Side-chain requirements of a minibinder designed against a Nocardia mRNA interferase

Target sequence: MSAASRFRPGDVVWTDLSPTKGREQRGRRPAVIISTTDYLRAVRDLVIVVPVTTTDRAWPHHVRLRGEAVGLKASFAMTEQPRTISTARIAGIAGTVDARTLGAIRRWISDFAVMEA

Starting binder sequence: MSKKEKKEKLKKLFRMFRLAIYLLFTAIPDPEISKELLKALDESVRTGDAEPLINAFEKYSDYEGESIDNARKLIKKLKEFIEKIKKEQ

The two are predicted to dock like this:
Amino acid sequence: MSAASRFRPGDVVWTDLSPTKGREQRGRRPAVIISTTDYLRAVRDLVIVVPVTTTDRAWPHHVRLRGEAVGLKASFAMTEQPRTISTARIAGIAGTVDARTLGAIRRWISDFAVMEA
Amino acid sequence: MSKKEKKEKLKKLFRMFRLAIYLLFTAIPDPEISKELLKALDESVRTGDAEPLINAFEKYSDYEGESIDNARKLIKKLKEFIEKIKKEQ
Repeated sequence: MSAASRFRPGDVVWTDLSPTKGREQRGRRPAVIISTTDYLRAVRDLVIVVPVTTTDRAWPHHVRLRGEAVGLKASFAMTEQPRTISTARIAGIAGTVDARTLGAIRRWISDFAVMEA
Repeated sequence: MSKKEKKEKLKKLFRMFRLAIYLLFTAIPDPEISKELLKALDESVRTGDAEPLINAFEKYSDYEGESIDNARKLIKKLKEFIEKIKKEQ
């Protein structure tokens, strides 16, 4: 019996997070899982993700994806927009970013999402 | 297990759940509800005591919305782990 989550930190996943208005009623958007291994083991149905864009705005907090990531296009994690989503919104795993990329994403999240003491 | 050891386990548990709950609360459309729940979360994380978070959240058991529905799921899981820690020998 598996005790491990299906997902790993750094996985790039296709998510059904698109607005209902747009080009299609069902849109998939890439996102990077930033949940820790311990969190993923403890909580199977909710993950923390950072959405991905192919638009290069040259902002330092839009972290370029490296590793076995989705597609051939340059893609950027928009670290100012983290979300907690249901795994029911995940349509599949497209790849995994390398450890350096995941660390950079998490450092920006730490800078943005600090709760004041 | 000593009371001190249980308190440290609870603090570690809160740190593990903190960001996920924080993000769900910030996504609640009503800013007054979001603010109250974030304040309660912060107190629970600082003290390792779940009661501020749970008491504040229970006021909104009838509210609807994807973020608050997901928060219900996450807080239910958190409650399960808290009970396990309290029952540890």

The target was an mRNA interferase from Nocardia, and the binder was a helical miniprotein of 89 residues. The site on the target combined a helical stretch (Asp38, Tyr39, Ala42), strand residues (Leu46, Ile48, Arg83, Thr84) and loop residues (Val43, Pro82) into a largely apolar surface with some charged groups. It extended to Arg89 and to the C-terminal end of the chain. No binding was measured for this work, and every structure and outcome described was computed.

In the starting model, helix 1 of the binder supplied most of the interface. Its Met16 lay against target Asp38 and Tyr39, Phe17 against Val43, and Leu19 against Ile48. Binder Ala20 fitted against target Tyr39 and Ile48 and made a backbone hydrogen bond to Thr84. Further along the helix, Leu23 covered target Pro82 and Arg83, and Leu24 met Thr84. Binder Arg18 rested on target Met115 and hydrogen-bonded to its backbone. From helix 4, Glu66 formed a salt bridge with target Arg89, Asn70 touched Leu46, Leu74 spanned Val43 and Leu46, and Phe81 reached Ala42. Each candidate was made from the best design at that point, called the parent sequence, and was compared with it.

1. Leu38→Phe/Asp42→Val was predicted to be strongly affinity-reducing. Both positions lay in binder helix 2 and had no lasting contact with the target, yet the candidate could not be placed on the target with confidence. A bulkier side chain and the loss of a charge may have disturbed the binder's own helical bundle, although the two effects could not be separated. The starting design remained the parent sequence.

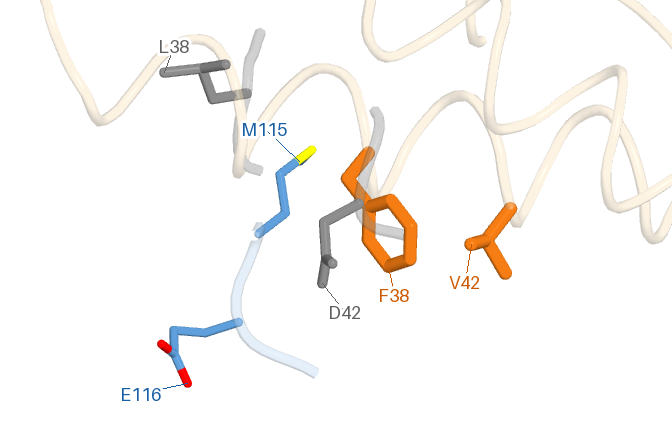
Leu38→Phe/Asp42→Val laid onto the parent pose near target Met115 and Glu116, with old side chains in gray, new ones in orange and target residues in blue. Each close-up shows one of several predicted models, with close polar atoms joined by dashes; the discussion ignores those that don't recur across predictions.

2. With Leu24→Phe, the complex was expected to form far less readily. Leu24 of helix 1 had rested against target Thr84, whereas the phenylalanine variant had no reliable bound arrangement. A rigid aromatic ring probably needed more room than this part of the target strand allowed. The mutation was discarded.

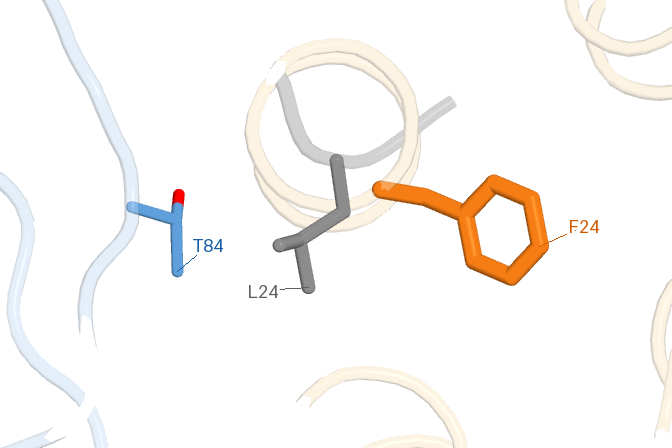
Leu24→Phe superimposed on the parent pose, beside target Thr84.

3. Phe81→Asn improved modelled target engagement relative to the parent sequence. The phenylalanine in helix 4 had leaned on target Ala42, and the asparagine made no persistent contact in its place. Elsewhere, however, binder Leu23 gained a contact with target Ile48. Removing the large ring may have let helix 1 settle more closely onto the hydrophobic strand. This candidate became the parent sequence.

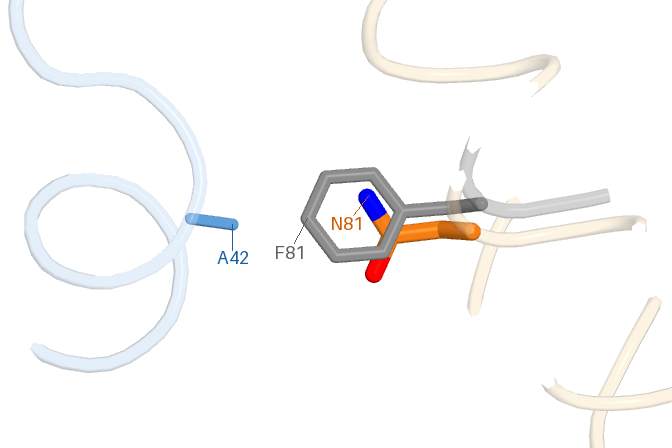
Phe81→Asn, shown with target Ala42.

4. Val45→Tyr was computed to lower affinity sharply. Val45 in binder helix 2 had no regular contact with the target, and the tyrosine only grazed target Met115. Meanwhile, binder Leu23 lost its contact with target Ile48, which suggested that added bulk at the periphery had shifted the main interface. Valine was retained.

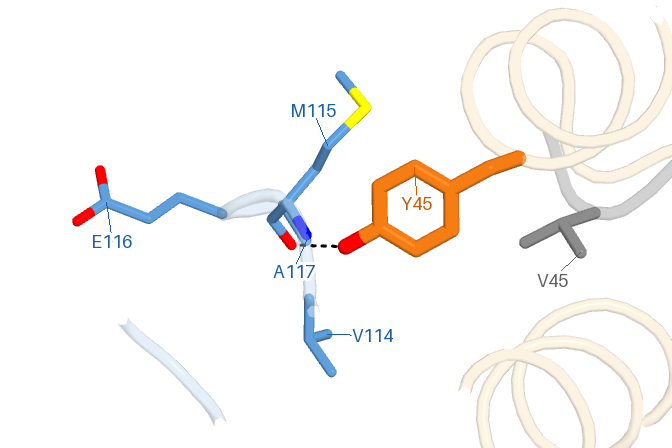
Val45→Tyr beside target Val114, Met115, Glu116 and Ala117.

5. A binder carrying Met16→Lys was predicted to associate with the target much less readily. The lysine still lay against target Asp38 and Tyr39, but it formed no salt bridge with the aspartate, and binder Leu23 again parted from target Ile48. Although the nearby acid might seem to invite a positive charge, the position appeared better served by an uncharged chain against the tyrosine ring. The parent sequence was unchanged.

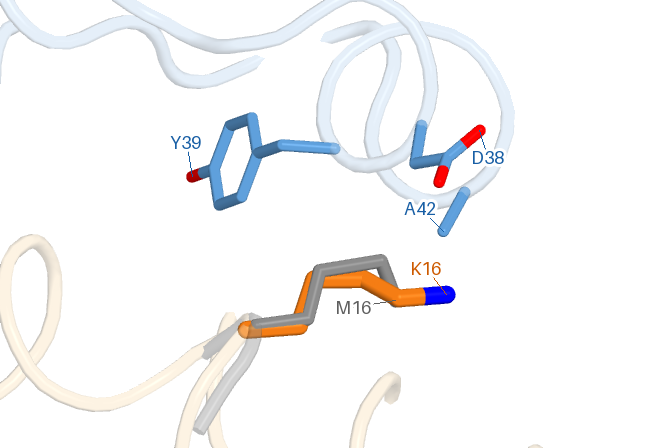
Met16→Lys with target Asp38, Tyr39 and Ala42.

6. Tyr22→Leu greatly reduced predicted engagement of the target. Tyr22 in helix 1 had no stable partner on the target, yet its replacement left the binding mode uncertain. The contacts did not explain this result, and the mutation was not kept.

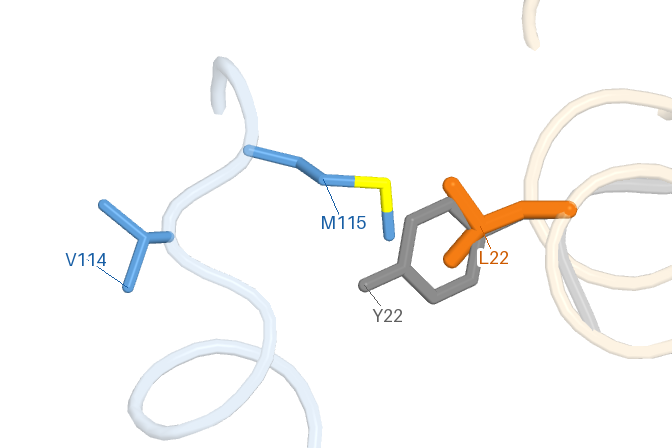
Tyr22→Leu near target Val114 and Met115.

7. Arg18→Asp/Leu24→Ala was classed by the prediction as strongly affinity-reducing. In the current parent, binder Arg18 lay against target Val114 and Leu24 against Thr84; the candidate yielded no dependable complex. Reversing a charge near the target's acidic C-terminus and shortening an interface leucine were both plausible liabilities, but neither was isolated. Both mutations were dropped.

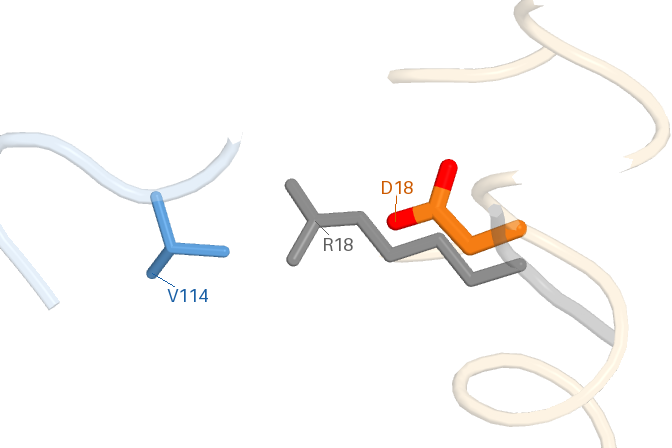
The Arg18→Asp mutation, shown with target Val114.

8. After Arg18→Met/Leu23→Ile, the modelled complex formed far less readily. Binder Arg18 had touched target Val114, and Leu23 had nestled among Ile48, Pro82 and Arg83, but the new side chains could not be located with confidence. Isoleucine branches closer to the backbone than leucine and may have fitted that recess poorly, though losing the arginine could have mattered as much. The parent sequence stood.

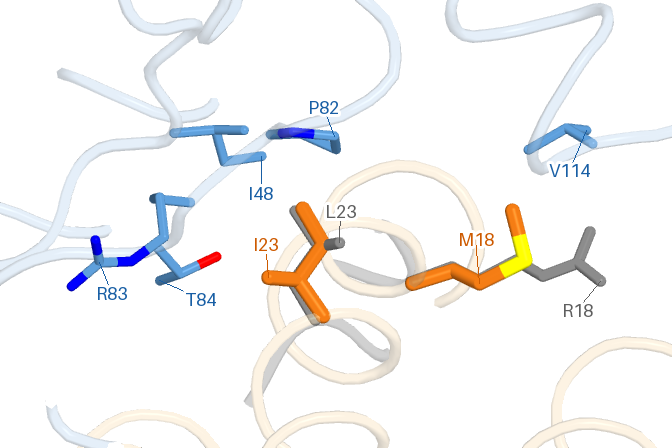
Arg18→Met/Leu23→Ile with target Ile48, Pro82, Arg83, Thr84 and Val114.

9. The computed effect of Ala20→Val was a large loss of target engagement. The alanine's methyl group had sat against target Tyr39 and Ile48, with its backbone close enough to hydrogen-bond to Thr84. With valine, no well-defined binding mode emerged. The branched side chain was probably too large for so close an approach, and alanine was kept.

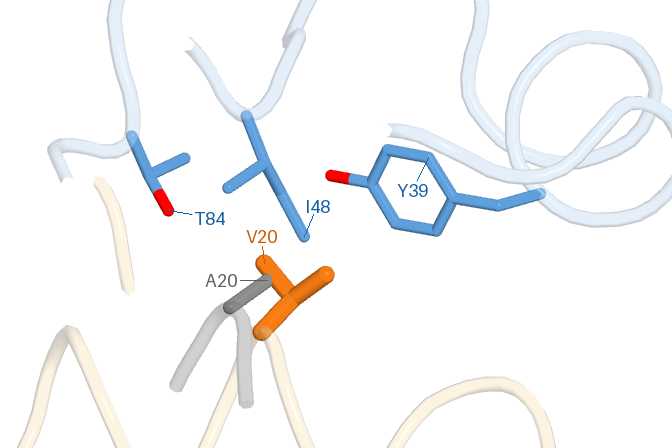
Ala20→Val among target Tyr39, Ile48 and Thr84.

10. Met16→Gly was predicted to weaken affinity severely. It removed the side chain that had covered target Asp38 and Tyr39, and the binder's placement became unreliable. Glycine offers no side-chain packing and also tends to loosen a helix. Together with the lysine result, this suggested that position 16 needed both length and apolar character. The mutation was rejected.

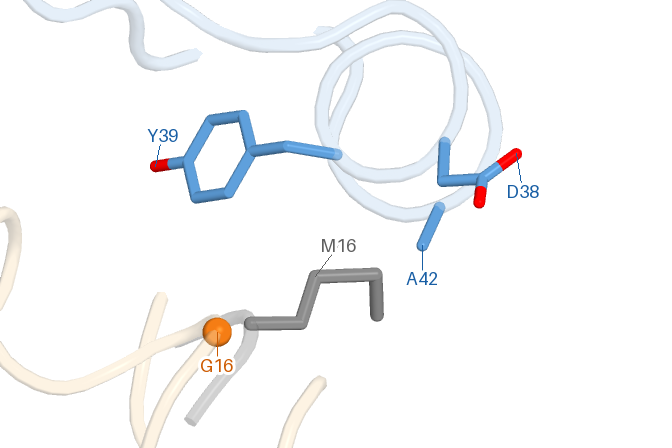
Met16→Gly opposite target Asp38, Tyr39 and Ala42.

11. With Tyr22→Phe, complex formation was expected to be much less favorable. Neither ring held a consistent contact with the target, but the contact between binder Leu23 and target Ile48 disappeared. Since both phenylalanine and leucine had fared badly, a polar tip at position 22 seemed to matter, although no interaction of the hydroxyl with the target accounted for this. Tyrosine stayed in the parent sequence.

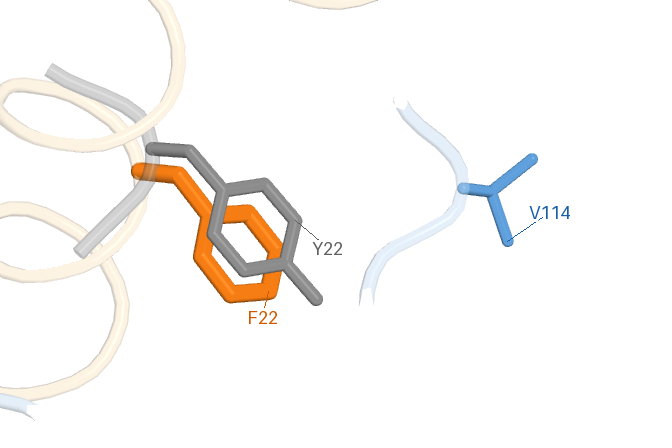
Tyr22→Phe next to target Val114.

12. Ile21→Phe left modelled engagement far below that of the parent sequence. This helix 1 position made no sustained contact with the target before or after the change. Binder Leu74 in helix 4, however, lost a contact with target Tyr39 that it had in the parent. The larger ring may have altered how the binder's helices fitted together, and it was not carried forward.

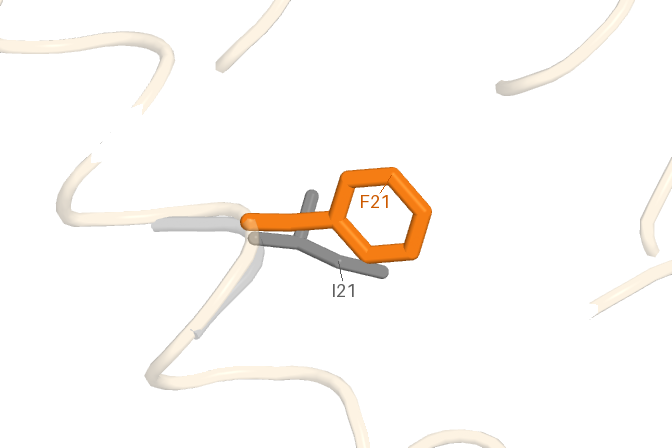
Ile21→Phe, with no target residue near enough to be drawn.

13. Met16→Trp/Leu74→Ser was computed to be strongly affinity-reducing. Binder Met16 had lain on target Asp38 and Tyr39, and Leu74 across Tyr39, Val43 and Leu46; the candidate had no convincing position on the target. Tryptophan may have crowded the target helix, while a small polar serine would cover the hydrophobic patch poorly. Their separate contributions were unknown, and neither was kept.

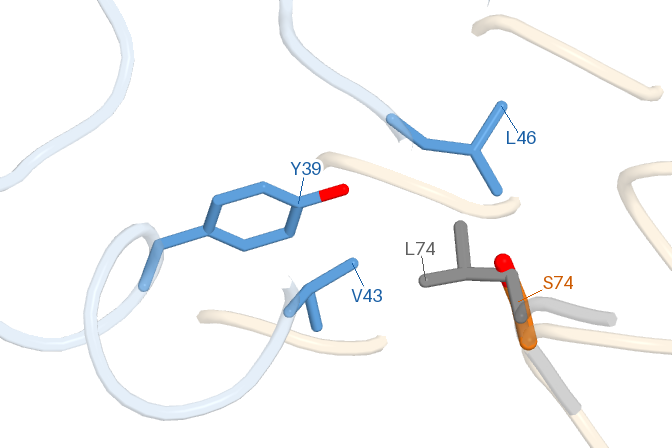
Leu74→Ser laid onto the parent pose, with target Tyr39, Val43 and Leu46.

14. With Arg15→Lys/Tyr22→Lys, the complex was predicted to form more readily. Binder position 15 had no lasting target contact with either side chain. Lys22, unlike the tyrosine, formed a hydrogen bond to the backbone of target Ala113. A long, flexible chain ending in an amine suits the exposed carbonyls at the end of a helix, making this a plausible source of the gain, although neither mutation was tested alone. Both entered the parent sequence.

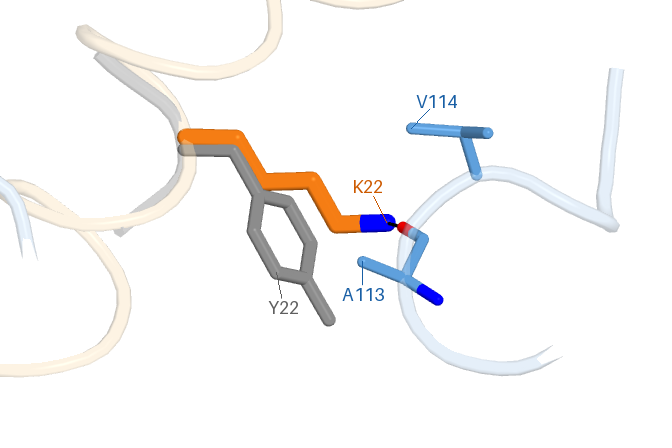
The Tyr22→Lys mutation, shown with target Ala113 and Val114.

15. Ala20→Gly reduced predicted target engagement. The backbone hydrogen bond to target Thr84 survived, but the packing against Tyr39 and Ile48 was lost, as was the contact of binder Leu23 with Ile48. Glycine apparently left empty a space that valine had overfilled, with the excess bulk costing more. Alanine was again retained.

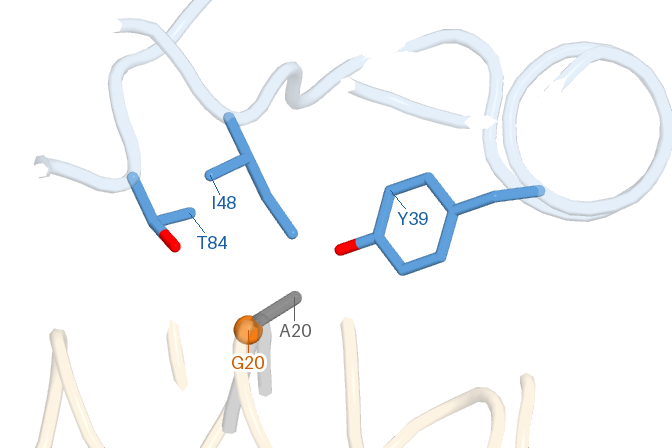
Ala20→Gly among target Tyr39, Ile48 and Thr84.

16. Asn81→Leu was predicted to be affinity-enhancing. Where the asparagine had made no steady contact, the leucine brushed target Ala42. So light a touch was unlikely to explain the whole gain. Leucine favors helices more than asparagine does, and it may have supported helix 4 without restoring the bulk of the original phenylalanine. The mutation was adopted into the parent sequence.

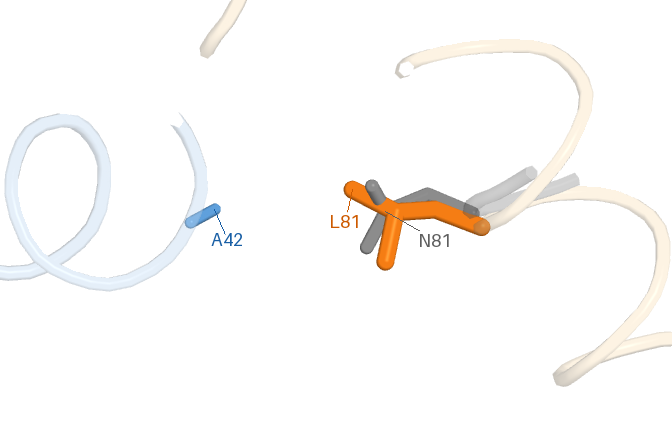
Asn81→Leu beside target Ala42.

17. A binder with Arg18→Val/Lys22→Tyr was expected to form its complex far less readily. Arg18 by then had no stable target contact, whereas Lys22 formed a salt bridge with target Glu116. In the candidate, Val18 lay against target Met115 and Tyr22 against Val114. Binder Lys9 also gained a salt bridge with target Asp38, and Leu13 reached Asp38 and Tyr39. In exchange, the bridge to Glu116 vanished, and binder Met16, Leu23 and Leu74 lost their respective contacts with target Asp38, Ile48 and Tyr39. The binder seemed to have shifted toward peripheral contacts at the expense of central ones, an effect not attributable to either mutation alone. Neither was retained.

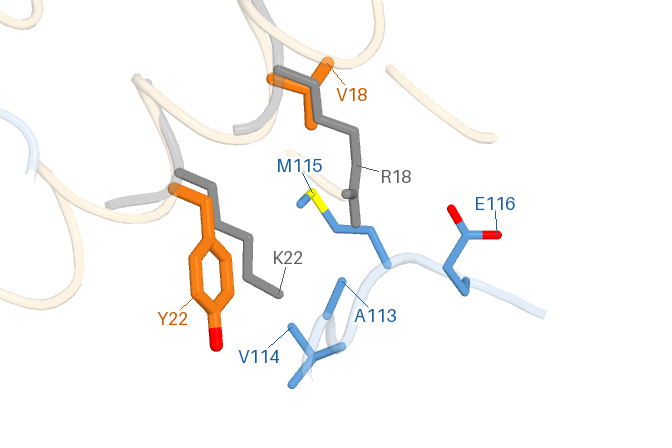
Arg18→Val/Lys22→Tyr with target Ala113, Val114, Met115 and Glu116.

The best design overall was candidate 16, which differed from the start by Arg15→Lys/Tyr22→Lys/Phe81→Leu. It was predicted to be far better than the starting design, and its interface was modelled with confidence.

Final binder sequence: MSKKEKKEKLKKLFKMFRLAIKLLFTAIPDPEISKELLKALDESVRTGDAEPLINAFEKYSDYEGESIDNARKLIKKLKELIEKIKKEQ

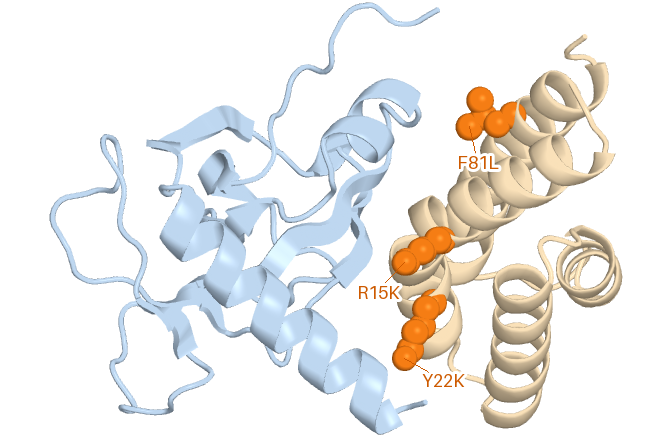
The whole final complex, with the target in pale blue, the binder in pale orange and the side chains that differ from the start as orange spheres.

Taken together, the predictions favored a closely fitted apolar face on binder helix 1. It comprised methionine at 16 against target Asp38 and Tyr39, alanine at 20 against Tyr39 and Ile48, leucine at 23 among Ile48, Pro82 and Arg83, and leucine at 24 on Thr84. Binder Phe17, Leu19, Asn70 and Leu74 completed the packing, and Glu66 paired with target Arg89, although none of these was varied alone. At the edges, the favored design had a lysine at 22 within reach of target Ala113 and Glu116, introduced together with lysine at 15, and a leucine at 81 near target Ala42.

The predictions disfavored lysine or glycine at binder position 16, a step up or down in size at 20, wholly apolar replacements at 22, and added aromatic bulk at 21, 24 or 45. Positions without direct target contacts could not be assumed free to change. New peripheral contacts did not compensate for disturbed central packing, and the most frequent sign of such disturbance was the separation of binder Leu23 from target Ile48.